The target is an SLH domain-containing protein from Bacillus cereus, possibly a single domain of it.

Target sequence: MGDEHGNFRPKATLTRTEMAQVLTNAFDLQAKGSHTFNDVSANSWAKNAISAIQTNGITAGIGDNKFGPSMKVKREQYAQFLYKAILHDMEQGQQ

Starting nanobody, numbered sequentially along the chain: QVQLVESGGGLVQPGGSLRLSCAASGFTIGDAIINWYRQVPGQGLEWVTSIFLDGDIDYADSVKGRFTVSRDNPKSTVSLQMNSLKPEDTGVYYCMALDFSRPVTFHWGQGTQVTVSS

Here is the predicted structure of the unmutated complex.
């Protein structure tokens, strides 16, 4: 697994928190407010990344106001995360 | 400097095959998660497959068993073998890299058109 401080190099699969960090960094996402998930630790560096991907419309979580921070990213979730981040990037005027 | 260049697209009849190639330059593909996406007419981008850093591969259900992705790190290429093609596979296919060199960033190719039609 990667760590929250920038020496992240994923091997096979990522947690949802690690994916949030990767996307936030790769797409230079800026949070537009605090996340609303009830299962995310207040002292995590991922707090900012999770806020960024939620407030930029990249994820709505897994239901019941939960993000699932320790869950492994399943194929469908990876595809959805990346697709939404790409659409967000295109909408920022990359043309 | 950094480039991803897709090739191998074309017109093929249903049931046919195509082999797409993605050539990378300016970065080390072994340090990236390599992804194939397709832009399907009338739909958004659709994820097709990914190769992770350790070589694990995942496929979308719609292509599993028909498509095979492979990576040749010494040649800096990724290939997508597409068999049993269907009209629904029509679209522009993009190679995309999440590059984990510091700092982490992403790279896109220009896309290659695949058309499956009688």
């Amino acid at each position: 697994m990667g760590d929250e401080h920038g020496n992240f190099r994923p091997k096979a699969t990522l947690t949802r928190t690690e994916m949030a960090q990767v996307l936030t960094n790769a797409f230079d996402l800026q949070a537009k407010g605090s996340h609303t998930f009830n299962d995310v630790s207040a002292n995590s560096w991922a707090k900012n990344a999770i806020s960024a991907i939620q407030t930029n419309g990249i994820t709505a979580g897994i239901g019941d106001n939960k993000f699932g921070p320790s869950m492994k990213v399943k194929r469908e979730q990876y595809a959805q995360f990346l697709y939404k981040a790409i659409l967000h990037d295109m909408e920022q005027g990359q043309q | 400097q950094v480039q991803l260049v897709e090739s191998g697209g074309g017109l093929v009849q249903p049931g046919g095959s195509l082999r797409l190639s993605c050539a990378a330059s300016g970065f080390t593909i072994g340090d990236a998660i390599i992804n194939w996406y397709r832009q399907v007419p009338g739909q958004g981008l659709e994820w097709v497959t990914s190769i992770f850093l350790d070589g694990d591969i995942d496929y979308a259900d719609s292509v599993k068993g028909r498509f095979t992705v492979s990576r040749d790190n010494p040649k800096s290429t990724v290939s997508l073998q597409m068999n049993s093609l269907k009209p629904e596979d029509t679209g522009v296919y993009y190679c995309m890299a999440l590059d984990f060199s510091r700092p982490v960033t992403f790279h896109w190719g220009q896309g290659t058109q695949v058309t499956v039609s009688s």

All structures and binding effects described here are computed, and none has been measured.

The first variant carries D58E in the binder's CDR2 and V104M in CDR3. D58 rests against target R75, and V104 against target N25 and A26. The pair is predicted to be deleterious. The model cannot place the binder reliably; both side chains grow longer, but neither can be singled out as the cause.

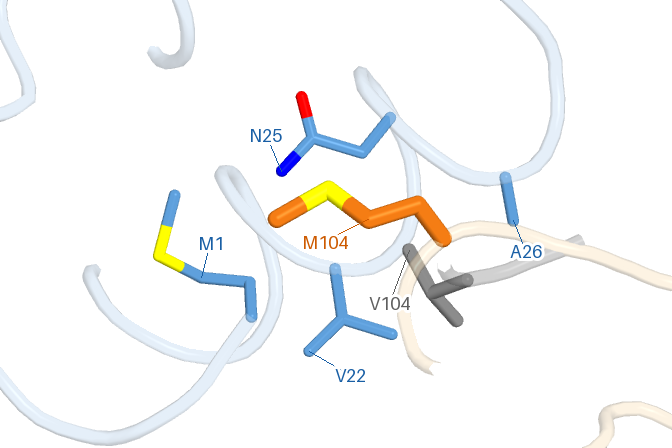
V104M beside target V22, N25 and A26, with the old side chain gray, the new one orange and target residues blue. These views use one predicted model apiece and draw its polar contacts as dashes; the description keeps to bonds found in a majority of the models.

Again from the starting design, L53K changes a CDR2 leucine touching target P10, and F106W enlarges a CDR3 ring lying against target A26 and F27. This variant is less likely to bind, by the model. Its position on the target is uncertain, so contacts cannot explain the result.

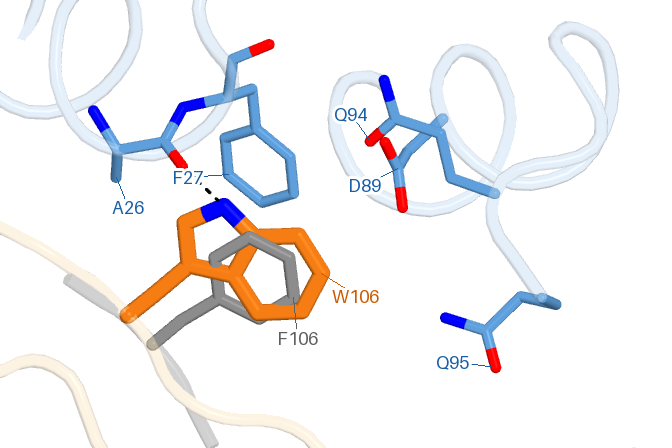
F106W with target A26, F27 and D89.

F100I replaces a CDR3 ring that meets target F8, P10 and V22. The prediction is deleterious, with no dependable pose. Isoleucine is still hydrophobic, so its shape, branched close to the backbone, may be the difficulty.

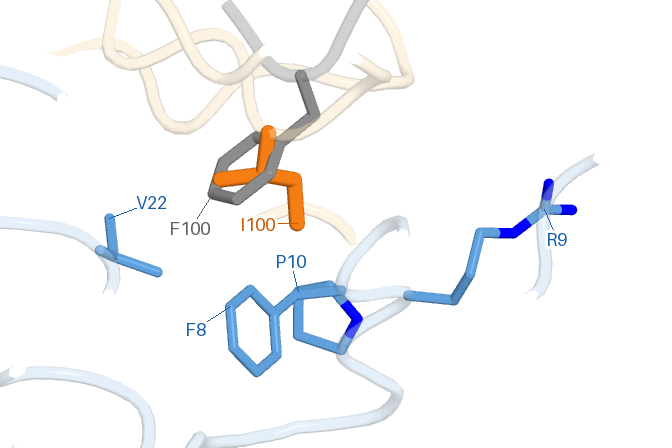
F100I with target F8, P10 and V22.

F52Y and D56S both alter CDR2, where F52 leans on target Y78 and D56 has no lasting partner. Binding becomes less likely, by the model. No reliable complex emerges to show whether the added hydroxyl or the lost charge matters.

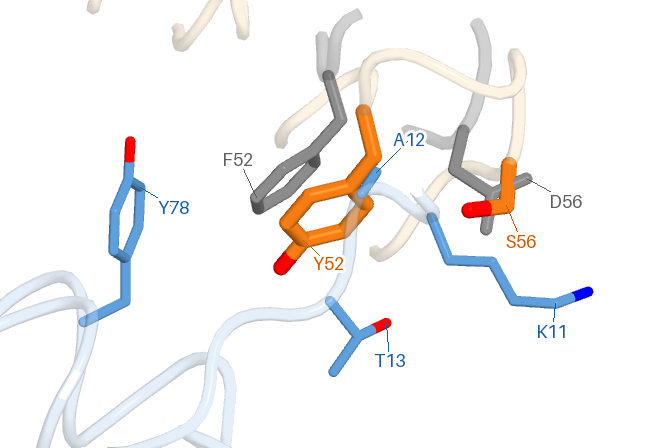
F52Y and D56S with target K11, A12, T13 and Y78.

D31S removes a CDR1 carboxylate that forms a salt bridge with target R9, while L98I reshapes a CDR3 residue grazing target V22, A26 and Y78. Together they are predicted to be deleterious. The pose is uncertain; losing the charge pair could contribute, as could the altered branching.

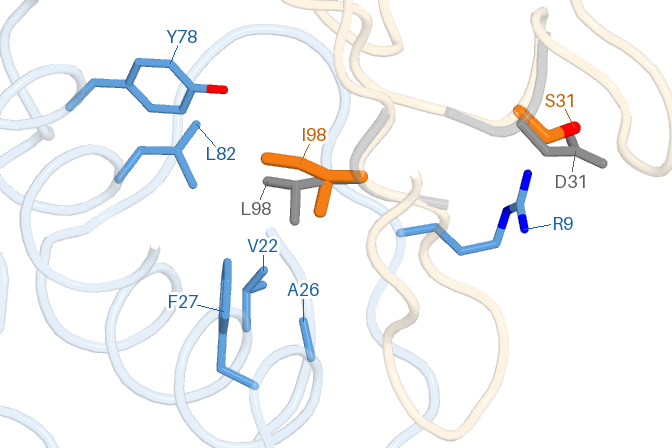
L98I and D31S laid onto the earlier pose, with target R9, V22, A26 and Y78.

F100Y and V104I come next, at CDR3 positions touching target F8, P10 and V22, and target N25 and A26, respectively. The predicted effect is neutral, and the starting design stays. Y100 now meets target L14, I104 meets target V22, and binder F106 gains target L82. These conservative changes seem to trade one set of contacts for another.

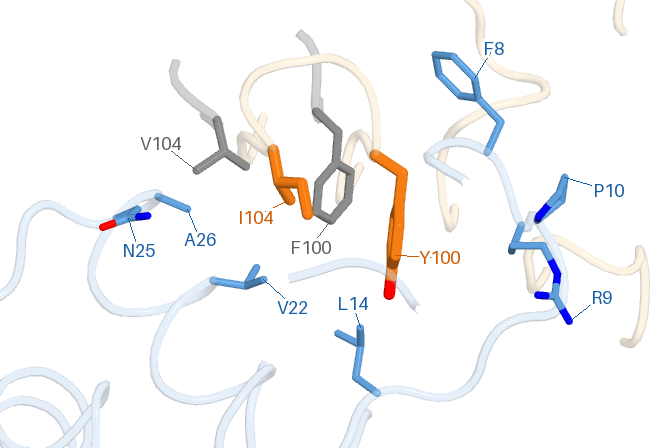
F100Y and V104I with target F8, P10, L14, V22, N25 and A26.

L98D puts a charge where leucine brushes target V22, A26 and Y78, and F106W accompanies it beside target A26 and F27. The model rates this variant less likely to bind and finds no trustworthy placement. A carboxylate among largely nonpolar neighbors could be costly, though its effect is not isolated.

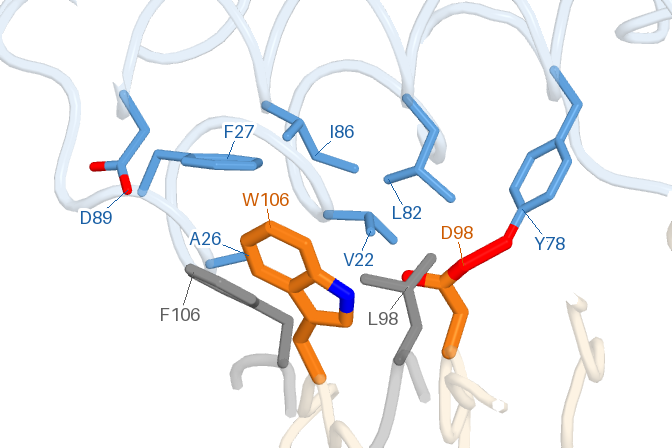
F106W and L98D with target V22, A26, F27, Y78 and L82.

D58V, at the position against target R75, is paired with F106W, by target A26 and F27. The combination is predicted to be beneficial and becomes the best design so far. V58 lies against target R75 and E76, and W106 against target F27 and D89. Binder D54 gains a salt bridge to target R75, while binder L45 and M96 reach target L87 and I86. Valine may relieve repulsion from target E76, but the credit belongs to the pair. The effect of W106 appears to depend on its companion substitution.

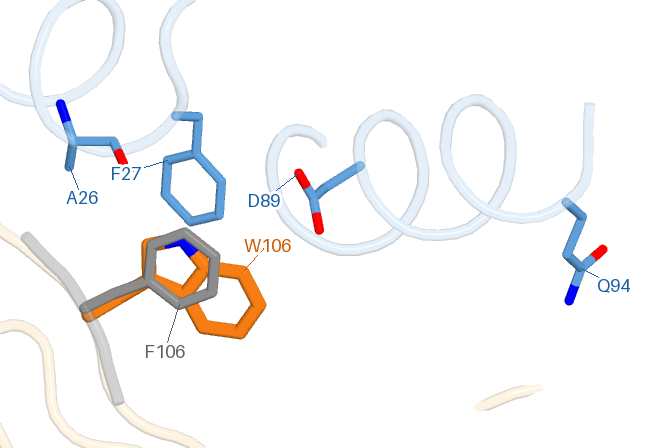
F106W with target A26, F27 and D89.

On this background, I33F enlarges a CDR1 residue touching target Y78, and W106H shrinks the ring against target F27 and D89. By the model, the variant is far more likely to bind, and both substitutions are kept. F33 spans target Y78 and L82, H106 retains target F27, and binder L98 loses target Y78. Phenylalanine may cover the helix face more fully, and histidine may fit its site more easily; their shares are unknown.

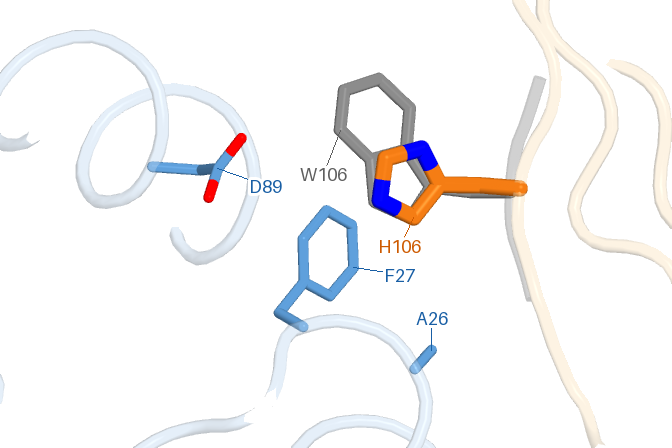
W106H with target A26, F27 and D89.

V104E introduces a charge where valine contacts target N25 and A26. It is predicted to be deleterious. E104 lies against target V22 and A26, and binder R102 loses target N7. The carboxylate probably gives up water without finding a compensating partner.

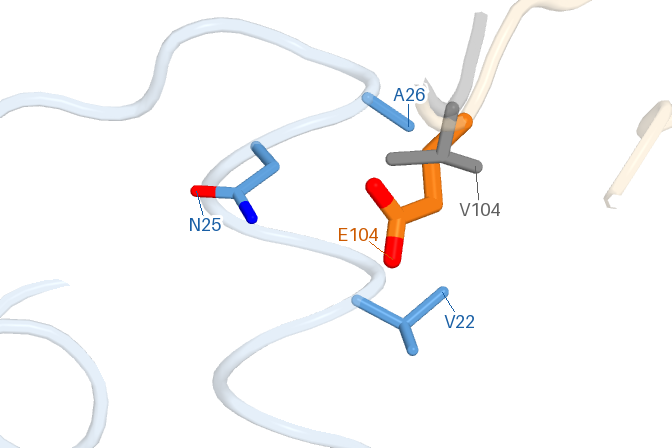
V104E with target V22, N25 and A26.

N35D in CDR1 and S50K in CDR2 replace small neutral residues that only skim target L82 and A79, respectively. The prediction is strongly deleterious, and the binder's placement becomes unreliable. Charges facing this nonpolar stretch of helix are a plausible cause.

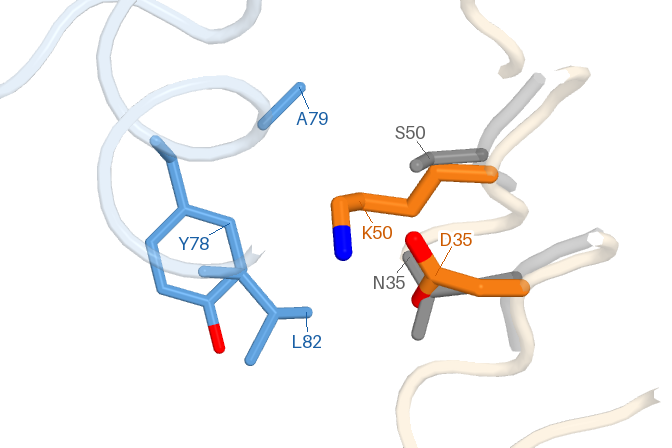
S50K and N35D with target Y78, A79 and L82.

N35Q lengthens the same CDR1 residue, lightly touching target L82, without charging it. This variant is less likely to bind, by the model. Both Q35 and binder L98 now press against target L82, so the added contact does not explain the outcome.

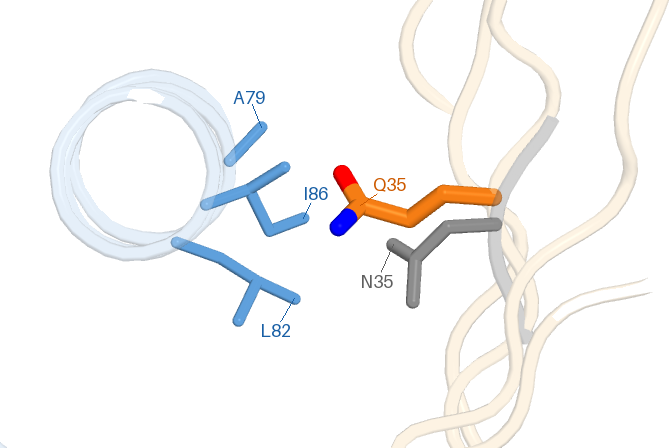
N35Q with target A79, L82 and I86.

F100Q swaps the CDR3 ring, now against target P10 and V22, for a flexible amide. The substitution is predicted to be beneficial and joins the best design so far. Q100 lies along target Y78 and hydrogen-bonds to it. Binder V104 gains target V22, and binder H106 settles against target A26, bonding to its backbone, although binder M96 and R102 lose target I86 and N7. The new polar bonds and a reseated loop probably outweigh those losses.

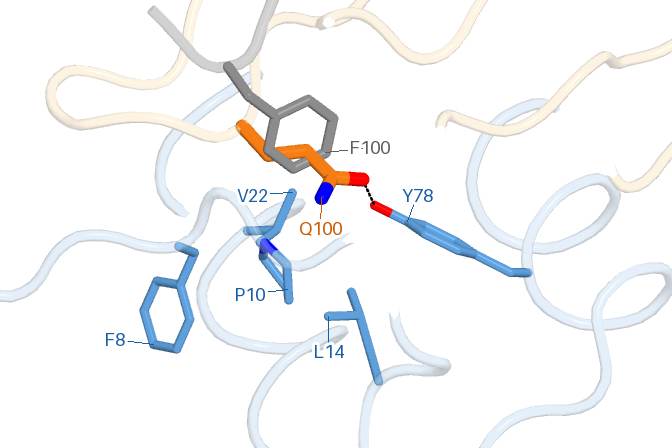
F100Q with target F8, P10, V22 and Y78.

F33L removes the CDR1 ring spanning target Y78 and L82, and V104L lengthens the residue against target V22, N25 and A26. The model makes binding less likely. L33 only grazes its partners, L104 keeps just target N25, and binder M96 and Q100 lose their close fit with target L82 and Y78. Leucine seems a poorer shape at one or both sites.

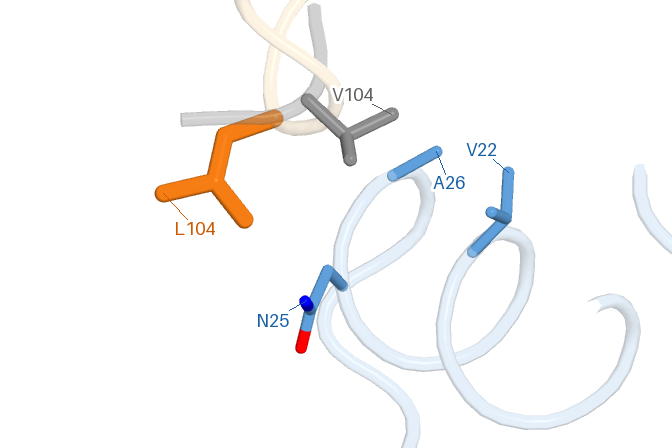
V104L with target V22, N25 and A26.

D31Q changes a CDR1 residue that by now has no steady partner, and L53P a CDR2 residue touching target K11. They are predicted to be neutral and are not kept. Q31 reaches target P10, and P53 meets target P10 and K11. Extra contact with this loop apparently adds little.

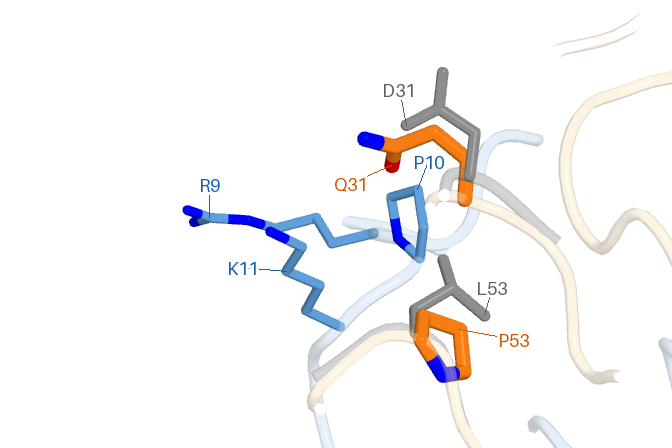
L53P and D31Q with target R9, P10 and K11.

V104E returns with Q100 in place, where valine now contacts target V22, N25 and A26. This time the prediction is strongly deleterious. E104 merely brushes target N25 and A26, and binder L53 loses target K11. With valine more fully engaged, there may be more to lose than before.

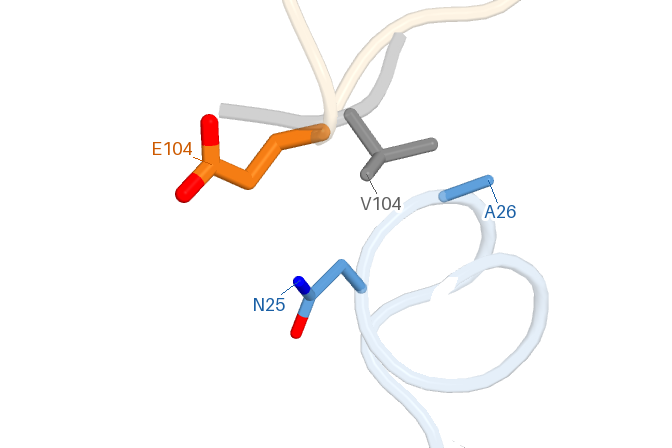
V104E with target N25 and A26, the old binder laid onto the new pose.

D56S, now alone, removes a CDR2 carboxylate that has come to form a salt bridge with target R75. The modelled effect is neutral, and D56 stays. S56 hydrogen-bonds to the same arginine, which suggests that a small polar partner is enough here.

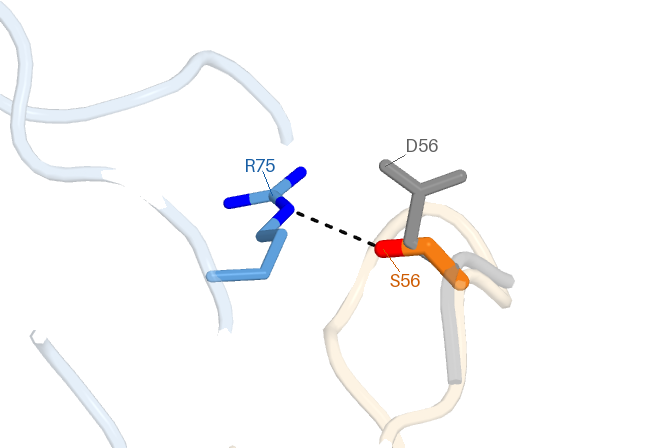
D56S with target R75.

Q100T shortens the CDR3 side chain that lies along and hydrogen-bonds to target Y78. The variant is far less likely to bind, by the model. T100 touches target F8 instead, while binder L53 and V104 lose target K11 and V22. Threonine is probably too short to reach the tyrosine, and it shares the branching near the backbone of the unfavorable isoleucine.

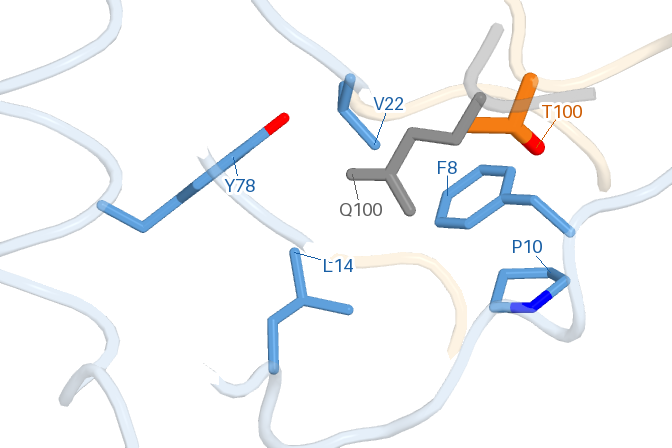
Q100T with target F8, P10, V22 and Y78.

The best design overall carries I33F, D58V, F100Q and F106H. It is predicted to be far more likely to bind than the start, and its interface is modelled with confidence.

Final sequence: QVQLVESGGGLVQPGGSLRLSCAASGFTIGDAFINWYRQVPGQGLEWVTSIFLDGDIVYADSVKGRFTVSRDNPKSTVSLQMNSLKPEDTGVYYCMALDQSRPVTHHWGQGTQVTVSS

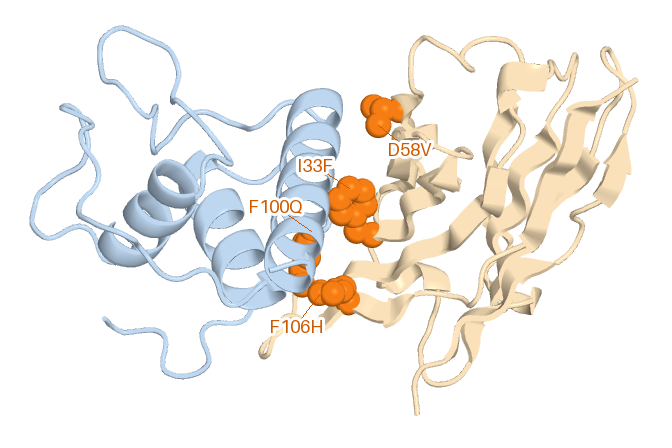
The final complex, with the target pale blue, the binder pale orange and side chains that differ from the start as orange spheres.

The predictions favor a binder that covers the target helix from R75 to M90 with aromatic and aliphatic side chains. Binder F33, F52, M96 and L98 gather around target Y78 and L82, while framework Y37, L45, W47 and W108 cover target A79, Y83, I86 and M90, though these framework positions go untested. Target R75 takes salt bridges from binder D54 and D56, with serine tolerated at 56, and uncharged V58 sits alongside target E76.

In CDR3, the model prefers glutamine at 100 to hydrogen-bond with target Y78, and a compact hydrophobic valine at 104 against target V22, N25 and A26. Histidine at 106, favored together with F33, lies against target F27 and bonds to the backbone of target A26. The predictions argue against glutamate at binder position 104, isoleucine or threonine at 100, and glutamine at 35. With less certainty, since these come from paired substitutions, they also disfavor charges at 35, 50 and 98, and leucine at 33 and 104.